Student: The target is a bacterial addiction module toxin: MYQVKFTSAFKKSYKRIKKRGLEMALLDEVIEKLRLGQTLEEKYRDHELKGNFVGFRECHIKPDWLLIYLIEDDILTLTLADTGSHADLFKM
The starting minibinder is: MTADEFERRVAALARRTRSPRLRRQARRLLAEFRRLRRRARSARSERALLRIYAPDLKVIGHEDEREQ

A model of the two together, with the target as the first chain:
């Protein structure tokens, strides 16, 4: 349903998480659900990022494994912006 | 780096690169950033966009340097 785009940050983080040995099939499953326009189940705790980051959303692949994404319905695009632990994504 | 500075750098890269592929990538990045920036209503939102997209500029720039 949506055209999927990857940021450079997402590609780098994807490789990092794969090297950590995390189960990448879990992430891929959520991405496919989002690509198909499906509403995520409650366990993923999907929500808008604090501060209203132009519609970017956060969901939980696992309790401390986040996916940051944006859906732009007007151009039918799903952007995968980043992924990782809370520390990976928000520790500056 | 400000959002204005980011846009200027991406646009300059698009103009100076000899690679049609990298020029297309820089132009798509600029268009995407501008589109999302128009939706940003605060300095916090602009900073968030910069954090998300600044790495893309670095990648294109490094690829352009390697191809020089």
């Amino acid at each position: 349903m949506y055209q999927v785009k990857f940021t450079s940050a997402f590609k780098k983080s994807y490789k990092r998480i794969k090297k950590r040995g995390l189960e990448m099939a879990l992430l891929d499953e959520v991405i496919e659900k989002l690509r198909l326009g499906q509403t995520l189940e409650e366990k993923y705790r999907d929500h808008e990022l604090k501060g209203n980051f132009v519609g970017f959303r956060e969901c939980h692949i696992k309790p401390d494994w986040l996916l940051i994404y944006l859906i732009e319905d007007d151009i039918l695009t799903l952007t995968l912006a980043d992924t990782g632990s809370h520390a990976d994504l928000f520790k500056m | 780096m400000t959002a204005d500075e980011f846009e200027r750098r991406v646009a300059a890269l698009a103009r100076r690169t000899r690679s049609p592929r990298l020029r297309r990538q820089a132009r798509r990045l600029l268009a995407e950033f501008r589109r999302l920036r128009r939706r940003a209503r605060s300095a916090r939102s602009e900073r968030a966009l910069l954090r998300i997209y600044a790495p893309d500029l670095k990648v294109i720039g490094h690829e352009d340097e390697r191809e020089q």

Tutor: All structures and binding outcomes here are computational estimates, and none has been measured.

Student: What happens with serine in place of the binder's Glu32, tryptophan in place of Arg39 and threonine in place of Ser45?

Tutor: Predicted affinity is far lower. Glu32 and Arg39, on helix 2, originally form salt bridges with the target's Lys5 and Glu72, and Ser45 hydrogen-bonds to its Asn52 backbone. The variant has no reliable pose. Losing the charges may matter, but the replacements cannot be separated.

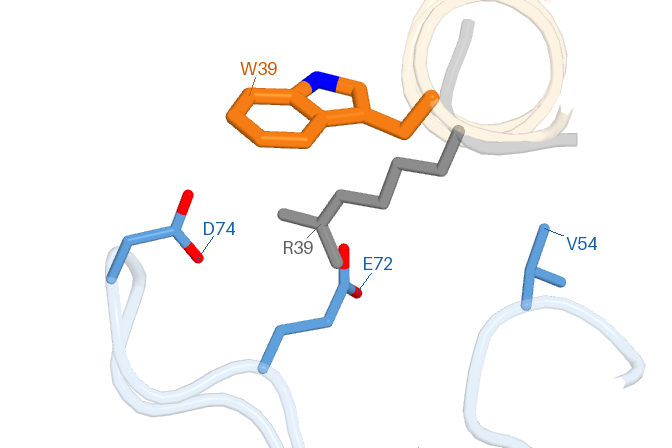
Tryptophan in place of Arg39, overlaid on the earlier pose near Val54, Glu72 and Asp74, with old side chain gray, new orange and target residues blue. These views use one predicted model apiece and draw its polar contacts as dashes; the text counts only contacts that most of the models share.

Student: And leucine in place of Pro55?

Tutor: The calculation strongly disfavors it. This helix 3 proline only grazes the target's Ser8 and Ala9, yet leucine leaves the pose uncertain. Perhaps the compact ring or its backbone constraint matters.

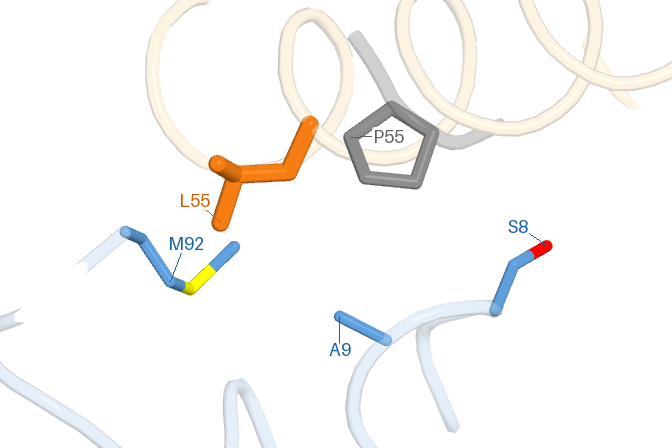
Leucine in place of Pro55, near the target's Ser8, Ala9 and Met92.

Student: Serine in place of Ala40?

Tutor: Predicted affinity hardly moves. Either loop residue just brushes the target's Val54, and packing on its Phe53 passes from the binder's Ala48 to Ser42. The starting design remains the running best.

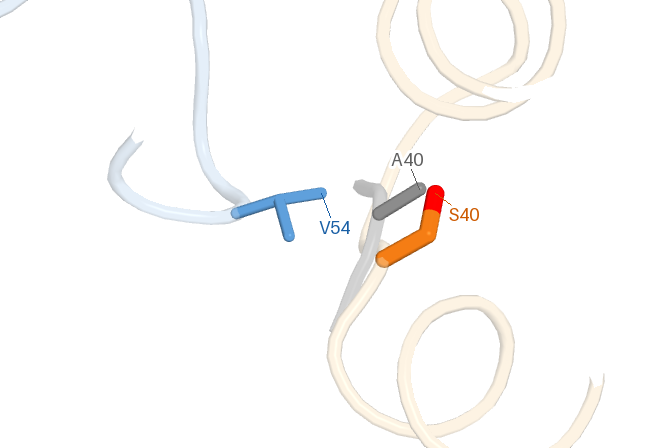
Serine in place of Ala40, near the target's Val54.

Student: What about asparagine in place of Arg39, with glutamate in place of Asp56?

Tutor: The model finds binding much less likely, and settles on no pose. Asparagine cannot reproduce the salt bridge to the target's Glu72, while the longer glutamate may disturb Asp56's hydrogen bonds to the target's Ser8. Either could be responsible.

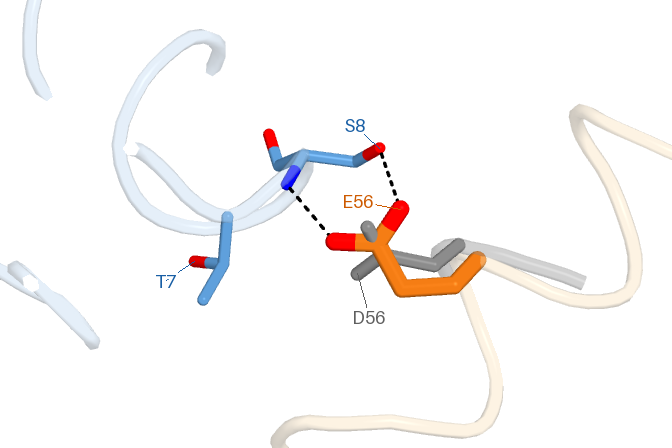
Glutamate in place of Asp56, near the target's Thr7 and Ser8.

Student: Glutamine in place of Arg35?

Tutor: The predicted effect is strongly negative. Arg35 pairs with the target's Glu72 and rests against its Ile75; glutamine yields no dependable pose. The positive charge seems valuable, despite the target's Lys5 nearby.

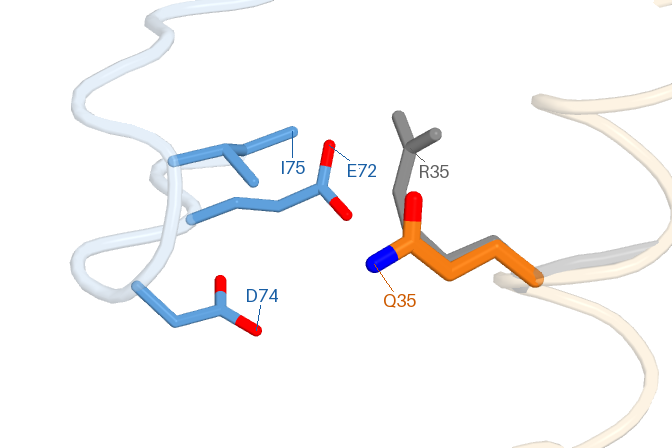
Glutamine in place of Arg35, overlaid on the earlier pose near the target's Glu72, Asp74 and Ile75.

Student: Proline in place of Leu36, and threonine in place of Arg44?

Tutor: Predicted affinity falls steeply, with no trustworthy pose. Leu36 lies against the target's Leu70, whereas Arg44 scarcely reaches its Gly51. Proline could break helix 2, though this step does not isolate it.

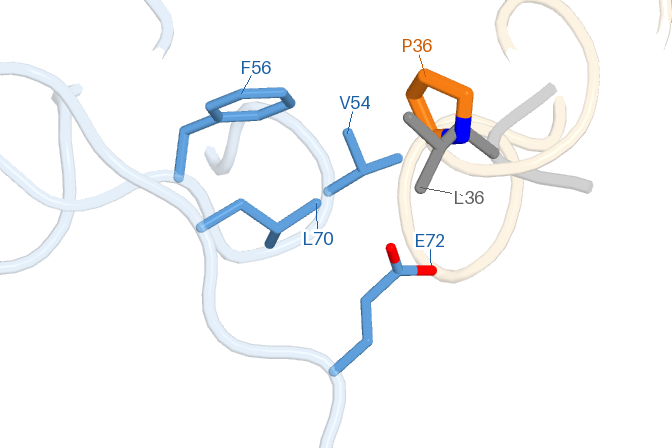
Proline in place of Leu36, overlaid on the earlier pose near the target's Val54, Phe56, Leu70 and Glu72.

Student: Glycine in place of Ala40, and aspartate in place of Val59?

Tutor: The calculation favors this pair, which enters the running best. Valine barely meets the target's Ser8, but aspartate accepts a hydrogen bond from it, as Asp56 loses one. Gly40 makes only light contact, while the binder's Leu36 and Ile52 gain packing on the target's Val54 and Ala81, respectively. Either replacement could contribute.

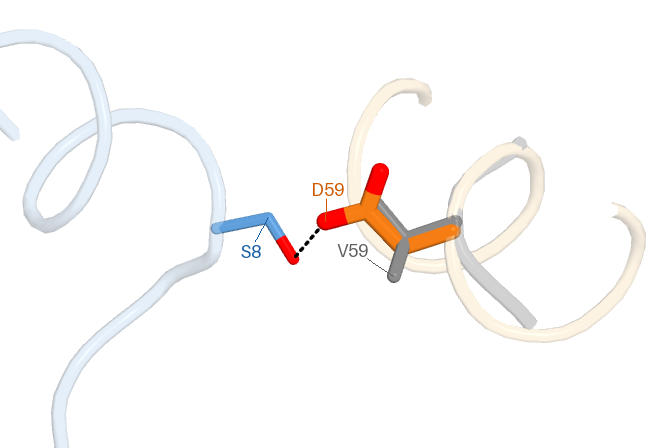
Aspartate in place of Val59, near the target's Ser8.

Student: Tryptophan in place of Glu32, phenylalanine in place of Arg35 and asparagine in place of Arg44?

Tutor: Binding is far less likely, by the model, and the pose is unresolved. Aromatic rings cannot form the salt bridges to the target's Lys5 and Glu72, and Arg44's hydrogen bond to its Gly51 backbone is also at stake. Given the glutamine result, losing Arg35 might suffice.

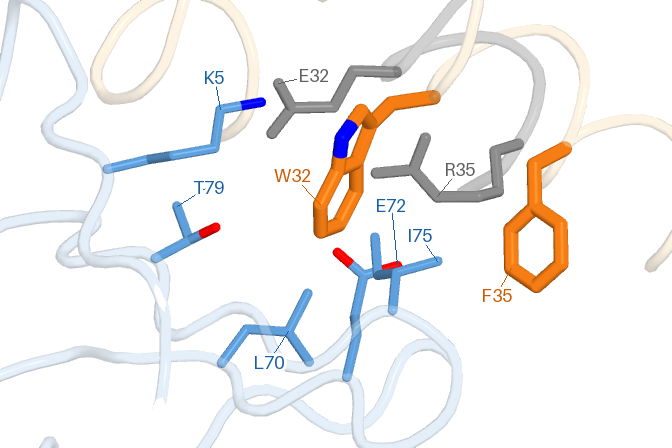
Tryptophan in place of Glu32 and phenylalanine in place of Arg35, overlaid on the earlier pose near the target's Lys5, Leu70 and Glu72.

Student: Phenylalanine in place of Ala48?

Tutor: Predicted affinity is higher, so the running best takes it. Alanine has no stable contact here, whereas the ring reaches from helix 3 to the target's Leu49, Phe53 and Phe56. It probably buries a hydrophobic patch, outweighing the binder's Ile52 losing touch with that Phe56.

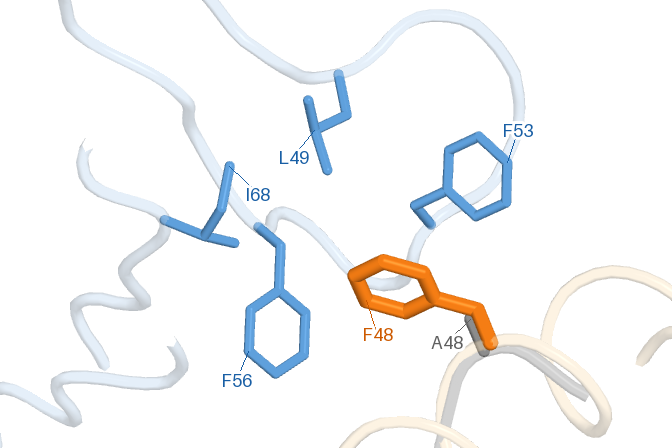
Phenylalanine in place of Ala48, near the target's Leu49, Phe53 and Phe56.

Student: Alanine in place of Arg39, valine in place of Phe48 and histidine in place of Tyr53?

Tutor: These are heavily disfavored by the calculation, which finds no convincing pose. Alanine gives up the salt bridge to the target's Glu72, valine offers its hydrophobic patch less surface, and histidine alters a faint contact near its Thr7. Their separate costs are unknown.

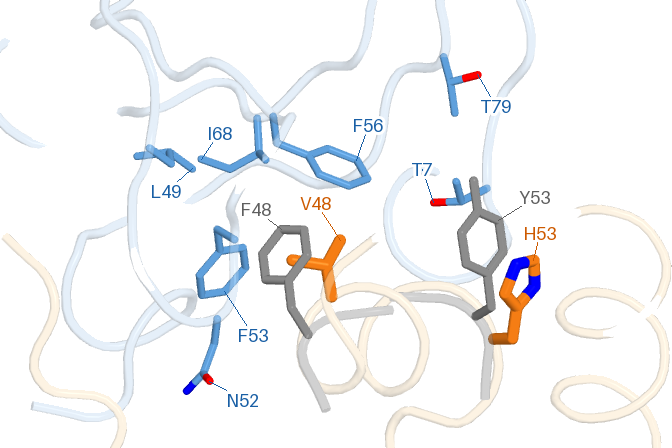
Valine in place of Phe48 and histidine in place of Tyr53, near the target's Thr7, Leu49 and Phe56.

Student: Glutamate in place of Arg28, aspartate in place of Gly40 and phenylalanine in place of Asp64?

Tutor: The predicted effect is positive, and all three join the running best. Gly40's backbone hydrogen bond to the target's Asn52 gives way to Asp40 lying against its Phe53 and hydrogen-bonding to that residue's backbone. Binder positions 28 and 64 make no lasting target contact before or after, but could act indirectly.

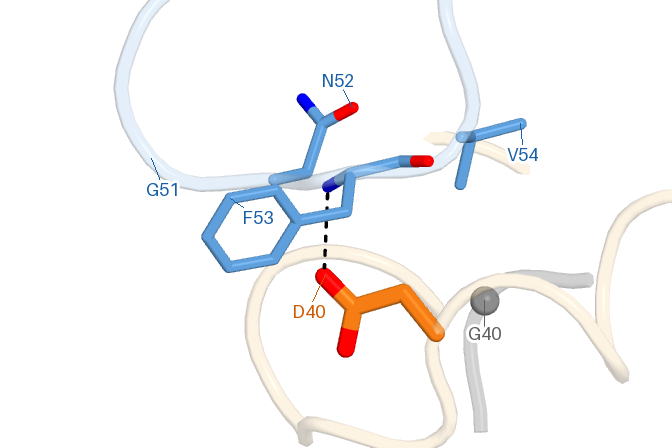
Aspartate in place of Gly40, near the target's Asn52, Phe53 and Val54.

Student: Phenylalanine in place of the binder's Leu49?

Tutor: Predicted affinity is lower. Both side chains meet the target's Val54 and Phe56, but the binder's Leu36 leaves the target's Leu70, and Arg39 loses its hydrogen bond to the Val54 backbone. The larger ring may displace its neighbors.

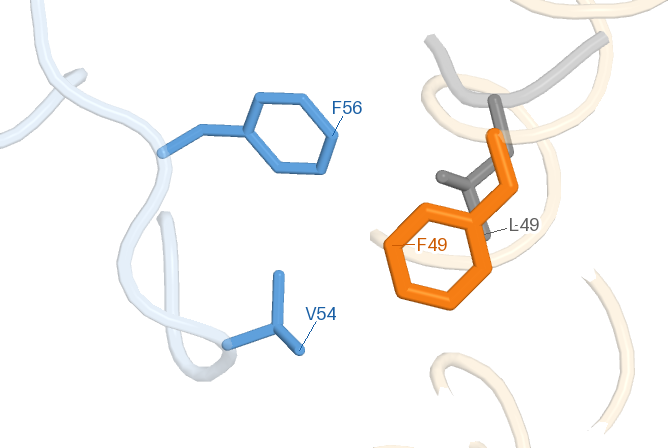
Phenylalanine in place of the binder's Leu49, near the target's Val54 and Phe56.

Student: Alanine in place of Glu32, isoleucine in place of Phe48 and valine in place of Leu49?

Tutor: The predicted effect is roughly neutral, so the running best stands. Ala32 loses the salt bridge to the target's Lys5, but also a possible repulsion from its Glu72. Ile48 still reaches the target's Phe56; Val49 keeps only its Val54, while the binder's Ile52 returns to Phe56. Repacking may compensate.

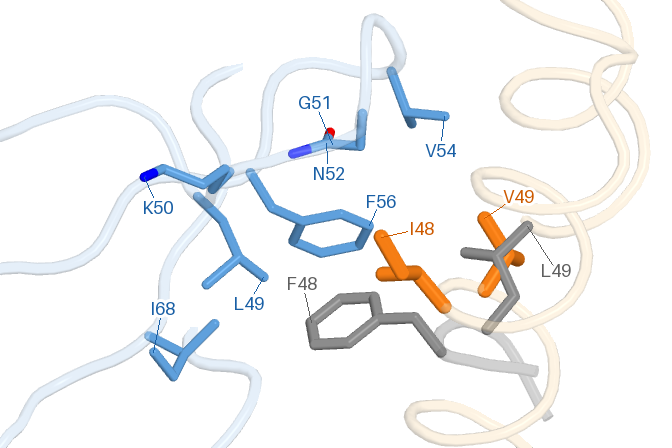
Isoleucine in place of Phe48 and valine in place of Leu49, near the target's Asn52, Val54 and Phe56.

Student: Glutamate in place of both Arg39 and Asp40?

Tutor: By the model, binding is less likely. Glu39 loses arginine's hold on the target's Val54 and Glu72, plausibly because like charges repel. Glu40 still lies against the target's Phe53, but without the hydrogen bond.

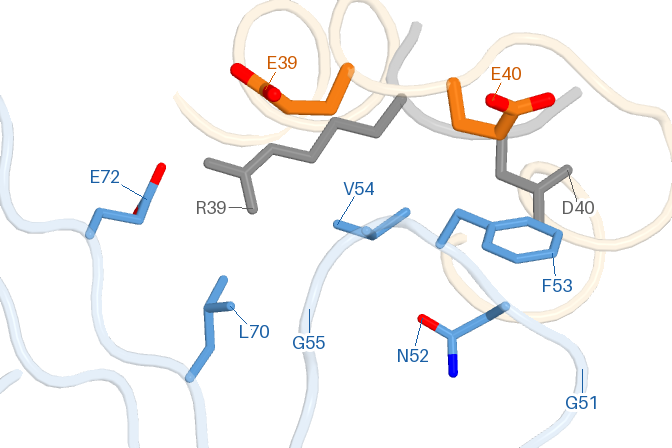
Glutamate in place of Arg39 and Asp40, near the target's Phe53, Val54 and Glu72.

Student: Serine in place of both Glu32 and Ile52?

Tutor: Predicted affinity is much lower, with no credible pose. Serine can supply neither the salt bridge to the target's Lys5 nor isoleucine's nonpolar packing on its Ala81. Since Ala32 is tolerated in another combination, position 52 is the likelier cause.

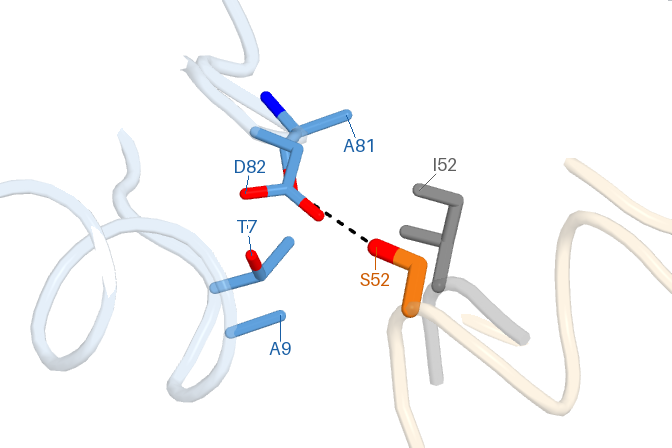
Serine in place of Ile52, near the target's Thr7, Ala9 and Ala81.

Student: Isoleucine in place of Pro55?

Tutor: The calculation disfavors it by a wide margin. Isoleucine keeps proline's packing on the target's Ser8 and Ala9 and adds its Lys12, while the binder's Leu36 leaves the target's Phe56. These contacts hardly explain so large a drop; as with leucine, proline's shape may be missed.

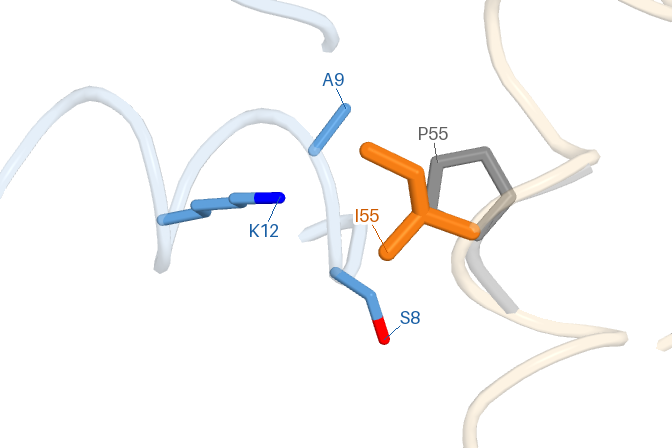
Isoleucine in place of Pro55, near the target's Ser8, Ala9 and Lys12.

Student: Phenylalanine in place of Tyr53?

Tutor: The predicted effect is negative. Tyrosine skims the target's Thr7, Phe56 and Thr79; without the hydroxyl, only the Thr7 contact remains. Such light contacts leave the reason unclear.

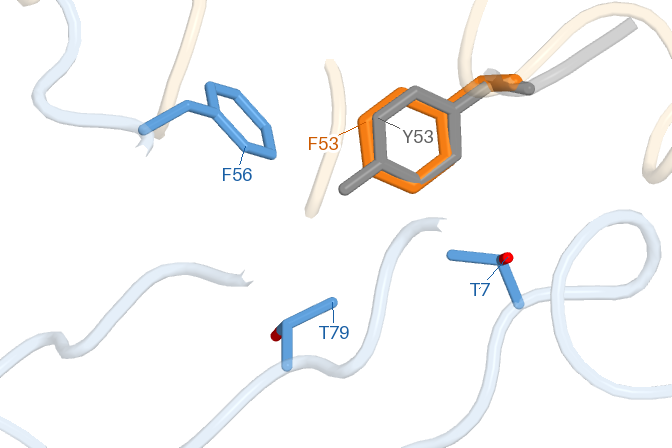
Phenylalanine in place of Tyr53, near the target's Thr7, Phe56 and Thr79.

Student: Valine in place of Asp40?

Tutor: Predicted affinity is about the same, and Asp40 stays. Valine gives up the hydrogen bond and packing with the target's Phe53, merely grazing its Val54. That cautions against crediting aspartate alone for the earlier gain.

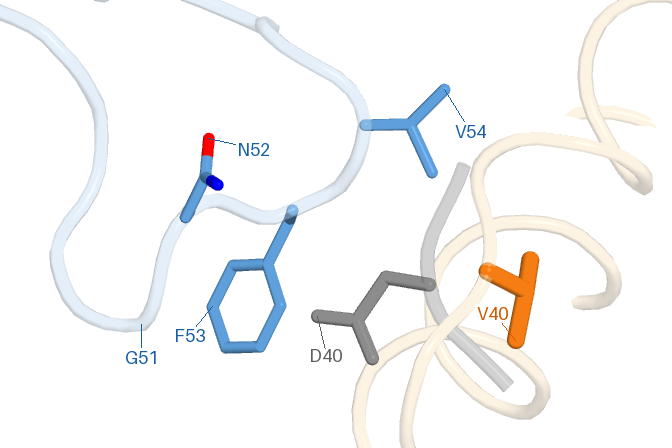
Valine in place of Asp40, near the target's Phe53 and Val54.

Student: Arginine in place of Glu32, and tryptophan in place of Ile52?

Tutor: The model makes binding far less likely. Arg32 turns the salt bridge with the target's Lys5 into a meeting of positive charges. Trp52 extends beyond the target's Ala81 to its Phe56, Ile68 and Asp82, while the binder's Leu36 loses Phe56. Repulsion, crowding or both may outweigh the added contact.

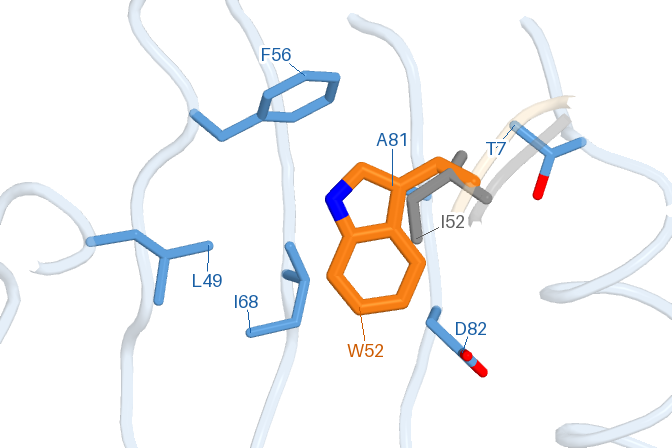
Tryptophan in place of Ile52, near the target's Phe56, Ile68, Ala81 and Asp82.

Student: Which design is best overall?

Tutor: The one carrying Glu28, Asp40, Phe48, Asp59 and Phe64. Its modelled interface is confident, and its predicted affinity is far higher than at the start: MTADEFERRVAALARRTRSPRLRRQARELLAEFRRLRRRDRSARSERFLLRIYAPDLKDIGHEFEREQ

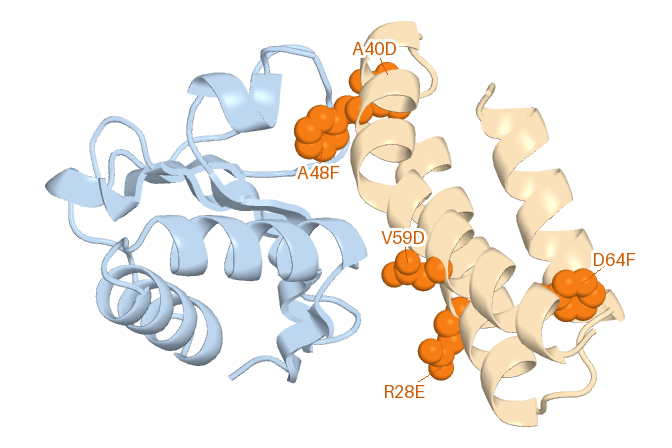
The final complex, with target pale blue, binder pale orange and side chains that differ from the start as orange spheres.

Student: What does this target want from a binder?

Tutor: The predictions favor hydrophobic side chains at binder positions 36, 48, 49 and 52, covering the target's Leu49, Val54, Phe56, Leu70 and Ala81. Phenylalanine suits position 48, but leucine does better than it at 49, and isoleucine is the best-supported choice at 52.

Around that patch, they favor the binder's Arg35 and Arg39 facing the target's Glu72, Pro55 against its Ser8 and Ala9, and Asp56 and Asp59 hydrogen-bonding to Ser8. Tyrosine is preferred at binder position 53, while 40 tolerates several residues and Glu32 can give way to alanine in at least one combination.

They argue against removing either arginine or replacing Pro55 and, less certainly because the replacements come in combinations, against proline within helix 2, a positive charge facing the target's Lys5, and a small polar or very bulky side chain at binder position 52.